# Side-chain substitutions in a minibinder against a YchJ-like protein

The target is a YchJ-like middle NTF2-like domain-containing protein from Gammaproteobacteria.

Target sequence: MSGKSVAKTPKQLMRARFSAYTIGGHGQYLMDTWHPAYSRGNTANSLSLKTHDWRSLQILRAGQDGNKGGVEFVADFVDNQGVLQRHHEMSYFERHKGRWYYTDGRVDIRPIEQAKDAG

Starting binder sequence: DDYSVPPEEQEAFLRRMARVLYRIAARHIPGLAPVTAVGIAMIRLQRELRRSSSRRALRRLRRRLRARFGDDVVDEIFREAFAQ

This is the structural model for those sequences.
Amino acid sequence: MSGKSVAKTPKQLMRARFSAYTIGGHGQYLMDTWHPAYSRGNTANSLSLKTHDWRSLQILRAGQDGNKGGVEFVADFVDNQGVLQRHHEMSYFERHKGRWYYTDGRVDIRPIEQAKDAG
Amino acid sequence: DDYSVPPEEQEAFLRRMARVLYRIAARHIPGLAPVTAVGIAMIRLQRELRRSSSRRALRRLRRRLRARFGDDVVDEIFREAFAQ
Repeated sequence: MSGKSVAKTPKQLMRARFSAYTIGGHGQYLMDTWHPAYSRGNTANSLSLKTHDWRSLQILRAGQDGNKGGVEFVADFVDNQGVLQRHHEMSYFERHKGRWYYTDGRVDIRPIEQAKDAG
Repeated sequence: DDYSVPPEEQEAFLRRMARVLYRIAARHIPGLAPVTAVGIAMIRLQRELRRSSSRRALRRLRRRLRARFGDDVVDEIFREAFAQ
């Protein structure tokens, strides 16, 4: 989900936030959808920077129970040094006054091997 | 103690530092924000390596990381990046 729509599920919010990171320039949306108790140390300006080439997103599972939600996903990106990295996350979400917010996540980032083009 | 990297080793070092930073930042920052934070740190480090000595560039990186993660985490980062 991207643009001006309000996400109705944790999965929709996760997709919209991933798009915001991918496109760049949407750090305010990222801060607005991140629960303030968990977003300290981050700013809209820094989150707006497009620093990576995101190559894929795969949602492994997603769900909600009342006002709590979870999304597990893998996203691969090429870093500033040209290395393919895999971001694996179990993300948590909370609903407050009808709106979903990202809260916290358990994150693992590690390089993965890829075949290089023969030049 | 101060760190430095000879010019001929800097490309490999940047890949090594990025790997260490992603792993450690992911333990301390939730979500996709660690990816952006490491990207910014690495862009700054690369720029500073072009503008000044590696000793100065790494001292600046260390100072910025300490402000975010504290002394113990940063000592771990540099120990791992310079282990070889």

All structures and effects below are computed, not measured, and rest on a model's assessment of the predicted interface.

## The first helix and the aromatic cluster

The first variant makes the binder substitutions L14->I/Y22->L/L32->I. In the starting design, the initial reference, L14 touches target Q81, and Y22 hydrogen-bonds to target H52 while contacting F77, D79, Q85 and I109. L32 sits in an aromatic cluster of target F18, Y21, W54, F73 and H87. The combination is expected to hurt greatly. I32 keeps the aromatic contacts, but L22 loses H52 and I109, I14 only grazes Q81, and binder P30 leaves target W34 and Y102. Even swaps between similar hydrophobic residues may disturb the fit, although no single substitution can be blamed.

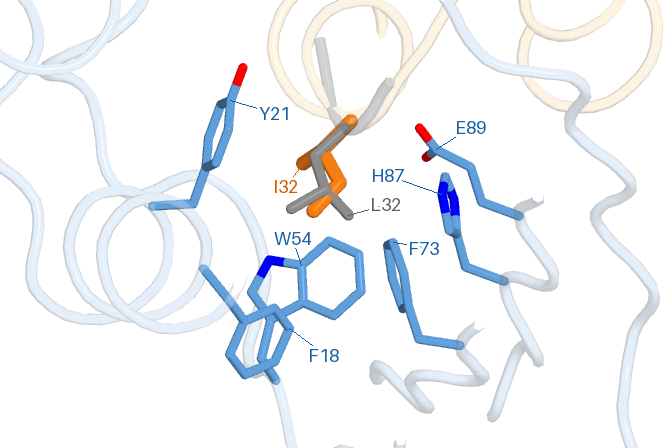
L32->I among target F18, Y21, W54, F73 and H87, with the old side chain in gray, the new in orange and target residues in blue. In every panel, a dashed line is a polar contact in that particular model; some don't hold up in repeat predictions, and the text doesn't count them.

In A26->F/I29->E/L32->V, L32 changes along with A26, which rests against target V107 and I109, and loop residue I29, which brushes target N42. A large loss is expected, and the model cannot place the binder reliably. Phenylalanine may crowd the target's strand while valine underfills the aromatic cluster, but there are no dependable contacts to confirm either idea.

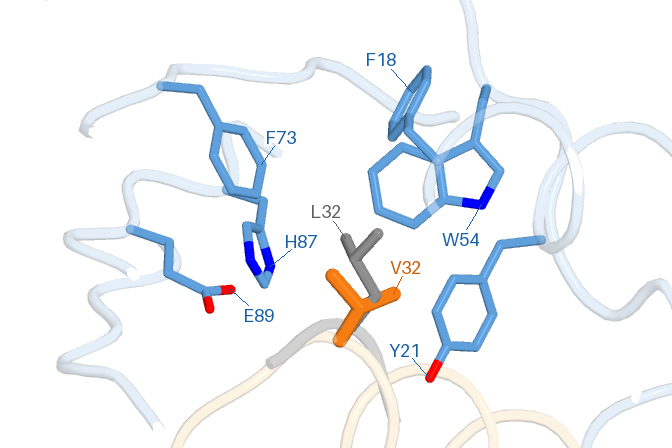
L32->V with target F18, Y21, W54, F73 and H87.

Y22->R alone replaces the binder tyrosine that bonds to target H52 and lies against F77, D79, Q85 and I109. This is expected to hurt severely. Arginine forms a salt bridge with D79 and retains Q85 and I109, but gives up H52 and F77. Binder A26 also loses target I109, and binder Q46 its hydrogen bond to target Q81. In this setting, the charge pair apparently cannot repay those losses.

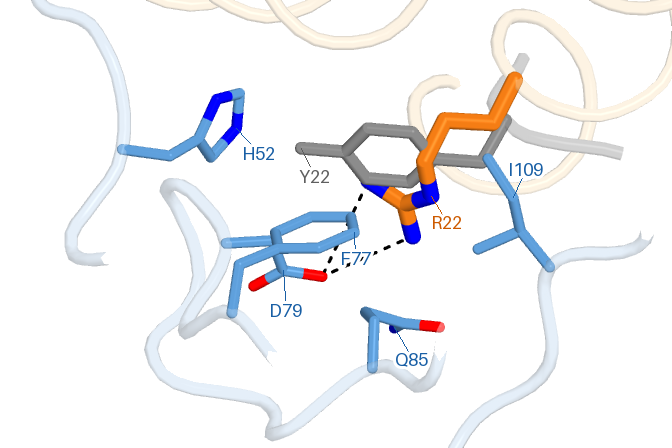
Y22->R with target H52, F77, D79, Q85 and I109.

A18->L/A26->Q/A33->M enlarges three binder alanines. A18 lightly touches target D79 and Q81, A26 meets V107 and I109, and A33 contacts W34 while its backbone hydrogen-bonds to Y21. The variant is expected to hurt badly, leaving no credible arrangement of the complex. At least one of these positions probably lacks room for a longer side chain.

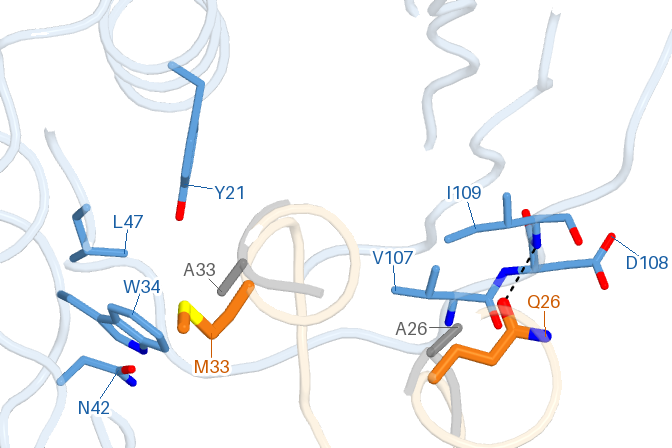
A33->M and A26->Q with target Y21, W34, V107 and I109.

## The second helix and its surroundings

P34->L/T36->N/I40->R alters the binder's second helix. P34 grazes target I109, T36 has only faint contacts around target Y21, L47 and L49, and I40 lies against target S46 and L49. The set is expected to help, and all three substitutions enter a new reference. L34 reaches V107, N36 settles against Y21 and L47 and hydrogen-bonds to the L49 backbone, and R40 keeps isoleucine's partners. Binder M42 gains target N80, while Y22 loses its H52 bond and its contacts with D79 and Q85. The asparagine amide, well suited to an exposed backbone, is a plausible contributor, but the credit belongs to the group.

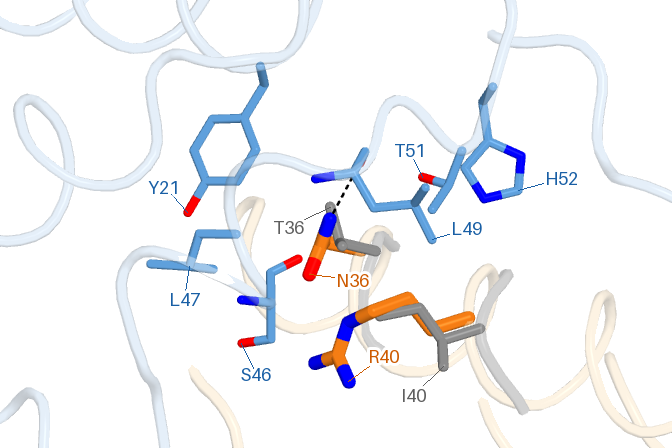
T36->N and I40->R with target Y21, S46, L47 and L49.

The next variant is Y22->R/L32->A/N36->D. Binder Y22 now touches target F77 and I109, L32 occupies the aromatic cluster, and N36 holds the target's L49 backbone. Together the substitutions are expected to hurt greatly, and the binder's position becomes uncertain. Alanine would leave much of the cluster empty, and aspartate cannot donate a side-chain hydrogen bond as asparagine can. Either could contribute, and arginine's part cannot be separated.

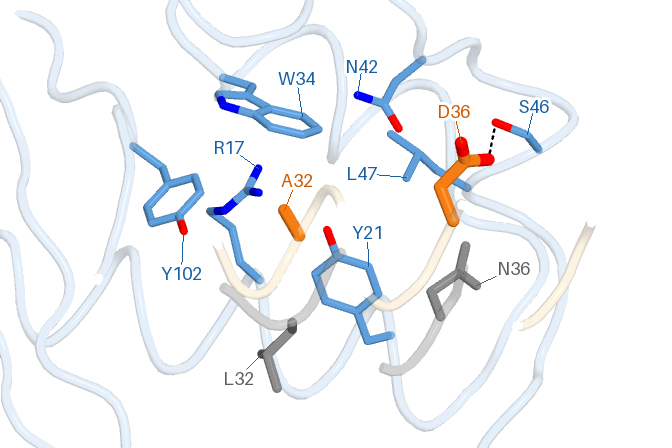
L32->A and N36->D with target Y21, W34, S46, L47 and Y102.

D72->E lengthens an acidic residue in the binder's fourth helix that has no persistent target contact. It is expected to make essentially no difference, and the reference keeps D72. Glutamate likewise stays clear of the target, as might be anticipated for a conservative change outside the interface.

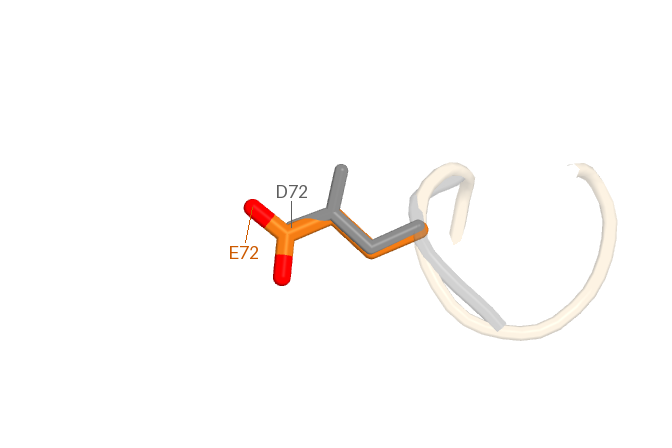
D72->E, with no target residue near enough to be drawn.

R40->F puts an aromatic ring where the binder's arginine lies along target S46 and L49. The expected effect is neutral, so R40 stays. Phenylalanine keeps L49 but not S46, while binder Y22 gains target Q85 and binder I43 gains target N80. Positive charge at position 40 therefore seems dispensable, and it may be enough to cover L49 with nonpolar atoms.

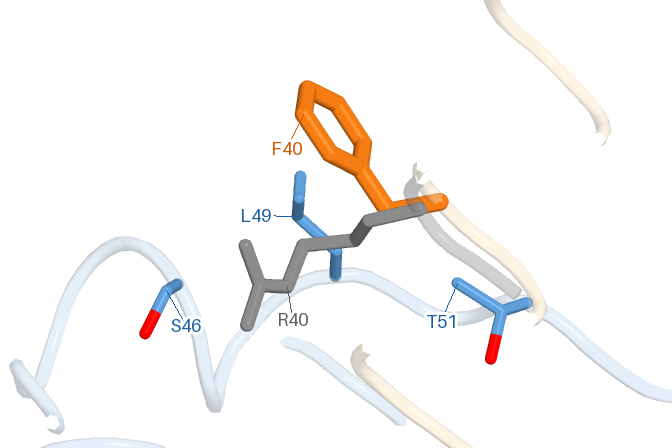
R40->F with target S46, L49 and T51.

## The connecting loop and neighboring helices

P30->E changes the loop between the binder's first two helices, where proline touches target W34 and D104. This substitution is expected to hurt. Glutamate loses W34 and remains beside D104, bringing like charges together. The lost contact between rings, charge repulsion and a more flexible loop are all plausible causes.

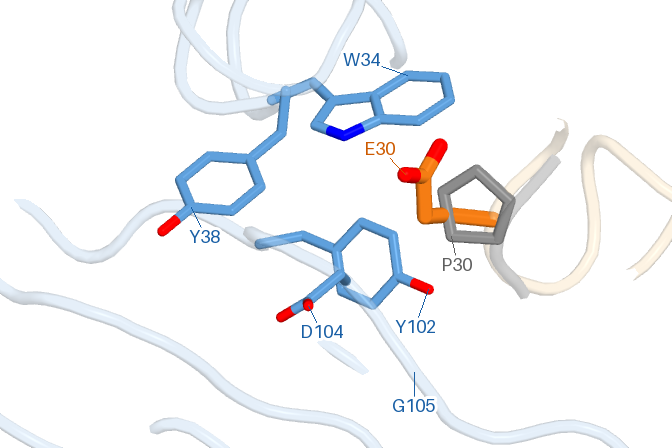
P30->E with target W34, Y102 and D104.

P30->W/L32->N/L34->S replaces the same proline, the leucine in the aromatic cluster and the leucine against target V107. The variant is expected to hurt substantially. Binder W30 touches D104 but not W34, and S34 has no lasting partner. N32 retains only Y21 of the cluster and forms a backbone hydrogen bond to target Y102, while binder G31 loses its own. Scattered gains at binder Y22 and V35 do not compensate, probably because a small polar amide suits the aromatic cluster poorly.

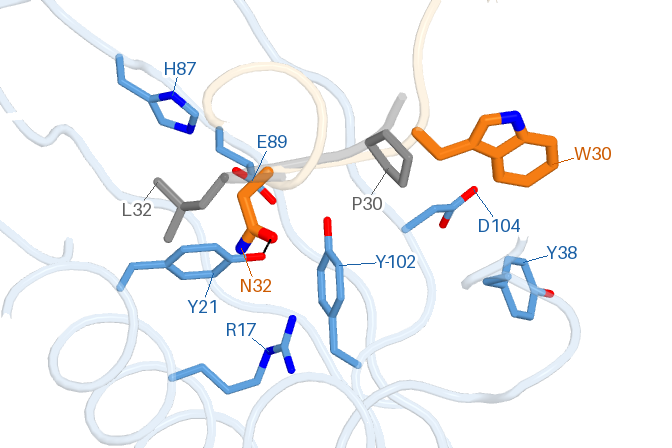
L32->N and P30->W with target Y21, H87, Y102 and D104.

In G39->L/I43->H/R68->Q, binder G39 initially skims target T51, H52 and N80, and I43 rests on T51. R68, in the third helix, hydrogen-bonds to target N42 and the G41 backbone. The expected result is a weaker interface. L39 reaches T51 and D79, but H43 only brushes N80 and Q68 has no stable contact. Binder V35 and N36 also lose target H52 and L47, respectively. Glutamine may be too short to replace arginine, and bulk at position 39 may displace the helix.

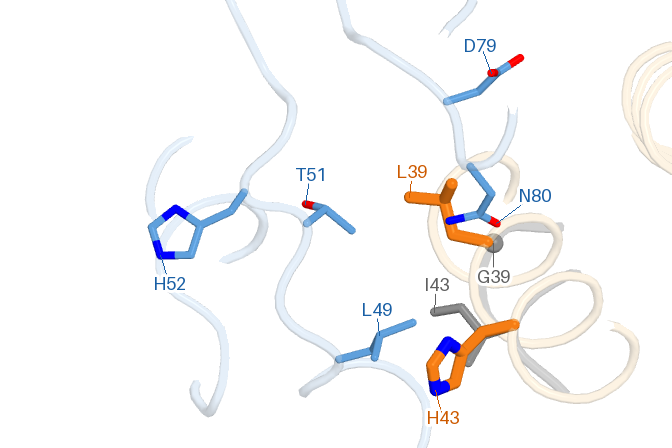
G39->L and I43->H with target T51, H52, D79 and N80.

Y22->N/L32->I/I43->H changes the binder residues facing target F77 and I109, the aromatic cluster and T51, respectively. This too is expected to hurt. N22 keeps only I109, I32 preserves leucine's partners, and H43 again leaves T51. Binder R15 loses target V83, and N36 loses target L47. Thinner packing at positions 22 and 43 could explain the decline, though isoleucine may also fit less well than its contacts suggest.

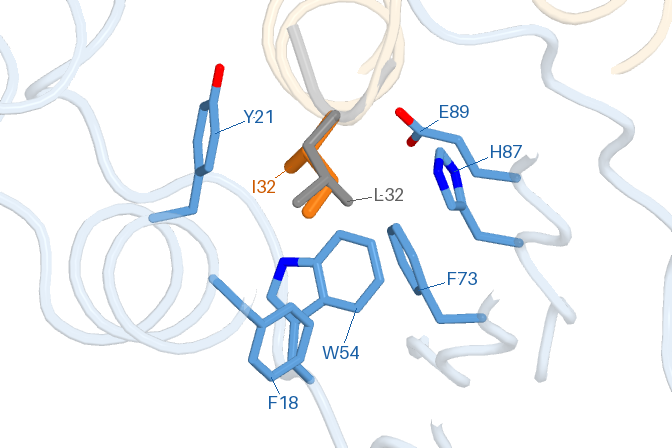
L32->I with target F18, Y21, W54, F73 and H87.

## The flanks of the interface

L14->Q makes the binder residue beside target Q81 polar. Little or no change is expected, and L14 is retained. Glutamine maintains the contact, although binder Q46 loses its hydrogen bond to Q81. Neither that bond nor a hydrophobic side chain at position 14 appears essential.

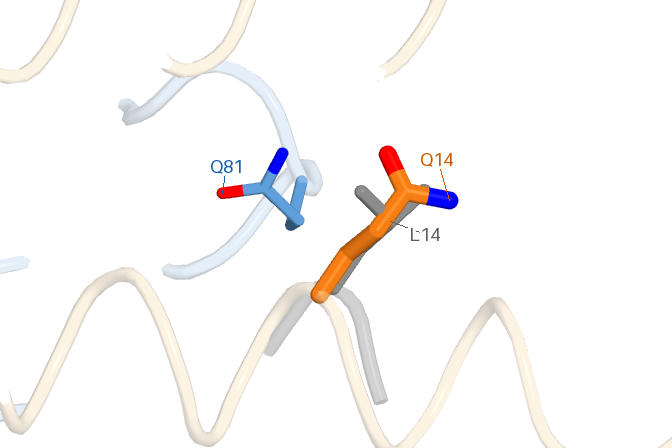
L14->Q beside target Q81.

L34->K/I43->A/R68->F removes the binder's leucine at target V107, its isoleucine at T51 and its arginine at G41 and N42. It is expected to hurt greatly. K34 still touches V107, but A43 merely grazes target N80, F68 finds no steady partner, and binder N36 loses target L47. Phenylalanine cannot supply arginine's hydrogen bonds, and alanine has little reach, so these losses may add up.

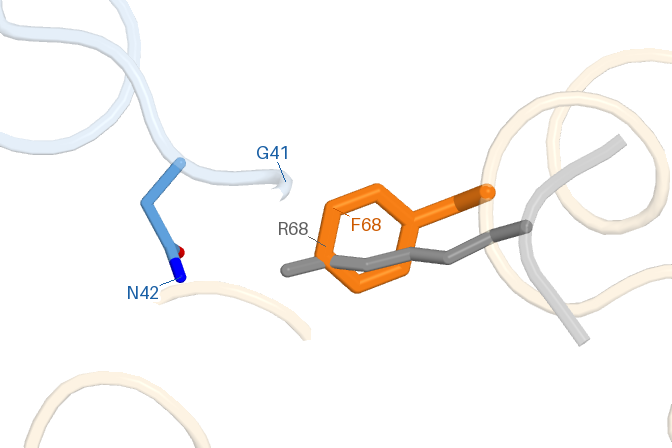
R68->F with target G41 and N42.

E11->R/L34->F/R40->K involves binder E11, which has no regular target contact, L34 against target V107, and R40 against target S46 and L49. The combination is expected to hurt. R11 remains unengaged, F34 adds I109, and K40 hydrogen-bonds to S46 while keeping L49. Binder R15 and Y22 also gain contacts, whereas M42 loses target N80 and R68 its bond to the target's G41 backbone. These mixed changes do not clearly explain the outcome.

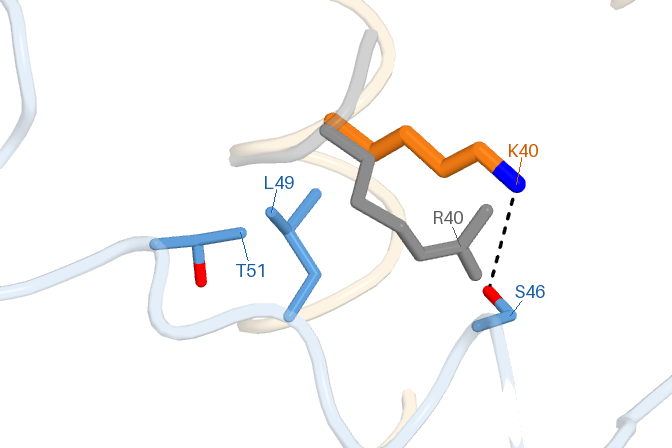
R40->K with target S46, L49 and T51.

L14->S/G31->K/L32->I alters the contact with target Q81, the loop glycine whose backbone bonds to target Y102, and the leucine in the aromatic cluster. A severe loss is expected, with no trustworthy placement of the binder. Earlier I32 variants stay docked, which casts suspicion on the other substitutions. Glycine may permit a tight turn that lysine cannot readily adopt.

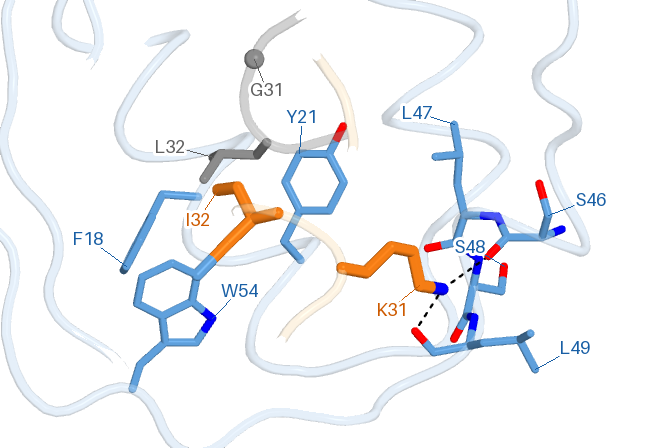
L32->I and G31->K with target F18, Y21, L47, L49 and W54.

In L14->F/R15->F/P30->I, binder L14 and R15 both start against target Q81, R15 also meets V83, and P30 touches target W34 and D104. The variant is expected to hurt heavily. F14 scarcely reaches Q81, F15 keeps Q81 without V83, and I30 exchanges W34 for target Y102. Binder Q46 also loses its Q81 bond. Every replacement for P30 gives up W34, suggesting a particular fit for proline, though the two phenylalanines may share the blame.

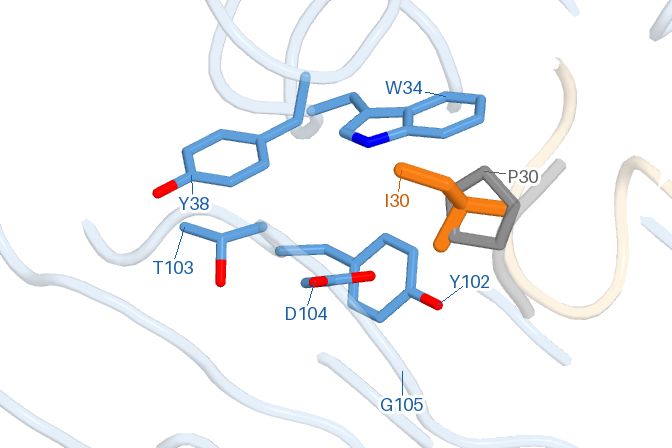
P30->I with target W34, Y102 and D104.

Y22->R is now made alone in the reference carrying L34, N36 and R40, where tyrosine touches target F77 and I109. Here it is expected to help, and it is carried forward. Arginine forms a salt bridge with target D79 and retains I109, with no losses elsewhere. The same substitution is strongly unfavorable in the starting design. The likely difference is that tyrosine has already lost its H52 bond and part of its packing in this reference, so the salt bridge comes at less cost.

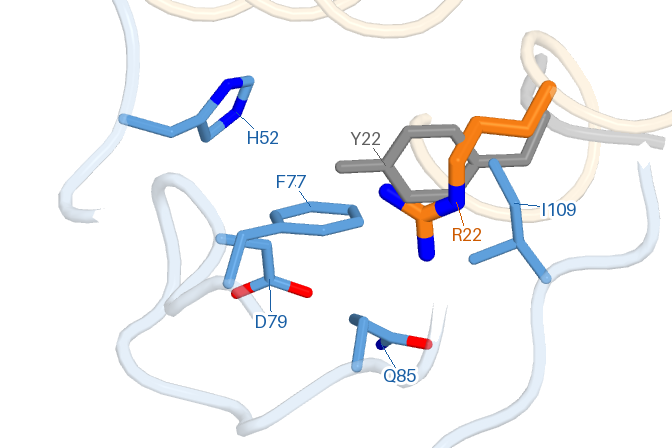
Y22->R with target H52, F77, D79, Q85 and I109.

## The interface as a whole

The best design carries Y22->R/P34->L/T36->N/I40->R. Its interface is confidently modelled and is predicted to be far better than that of the start.

Final binder sequence: DDYSVPPEEQEAFLRRMARVLRRIAARHIPGLALVNAVGRAMIRLQRELRRSSSRRALRRLRRRLRARFGDDVVDEIFREAFAQ

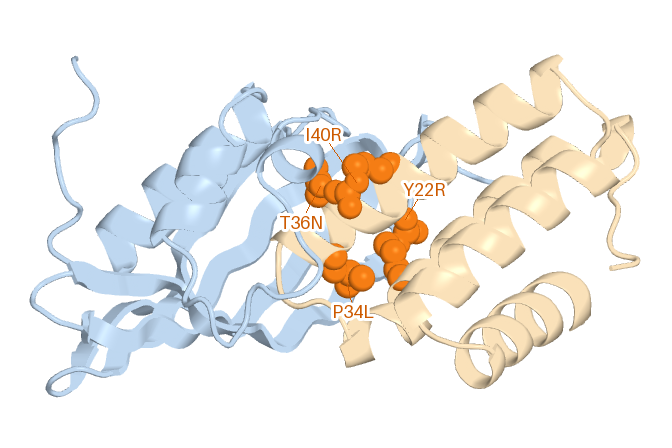
The final complex, with the target in pale blue, the binder in pale orange and side chains that differ from the start as orange spheres.

The predictions favor a hydrophobic center, with binder L32 among target F18, Y21, W54, F73 and H87, and V35 against target H52, W54 and F77. Every variant replacing L32 fares worse, although each contains other substitutions. Nearby, the favored loop has proline at position 30 against target W34, while binder G31 and A33 make backbone hydrogen bonds to target Y102 and Y21.

Around this center, the predictions favor polar groups with specific partners: binder N36 at the target's L49 backbone, R68 at target G41 and N42, and R22 at target D79. The benefit of R22 appears only with the altered second helix. Isoleucine suits position 43 against target T51, while position 40 accepts arginine or phenylalanine over target L49. Position 14 tolerates glutamine, and position 72 either acidic residue.

The clearest substitution to avoid is glutamate at binder position 30, beside target D104. On the weaker evidence of combined substitutions, the predictions also disfavor small or polar residues at 32, added bulk at 26, 31 and 33, and removal of the arginine at 68.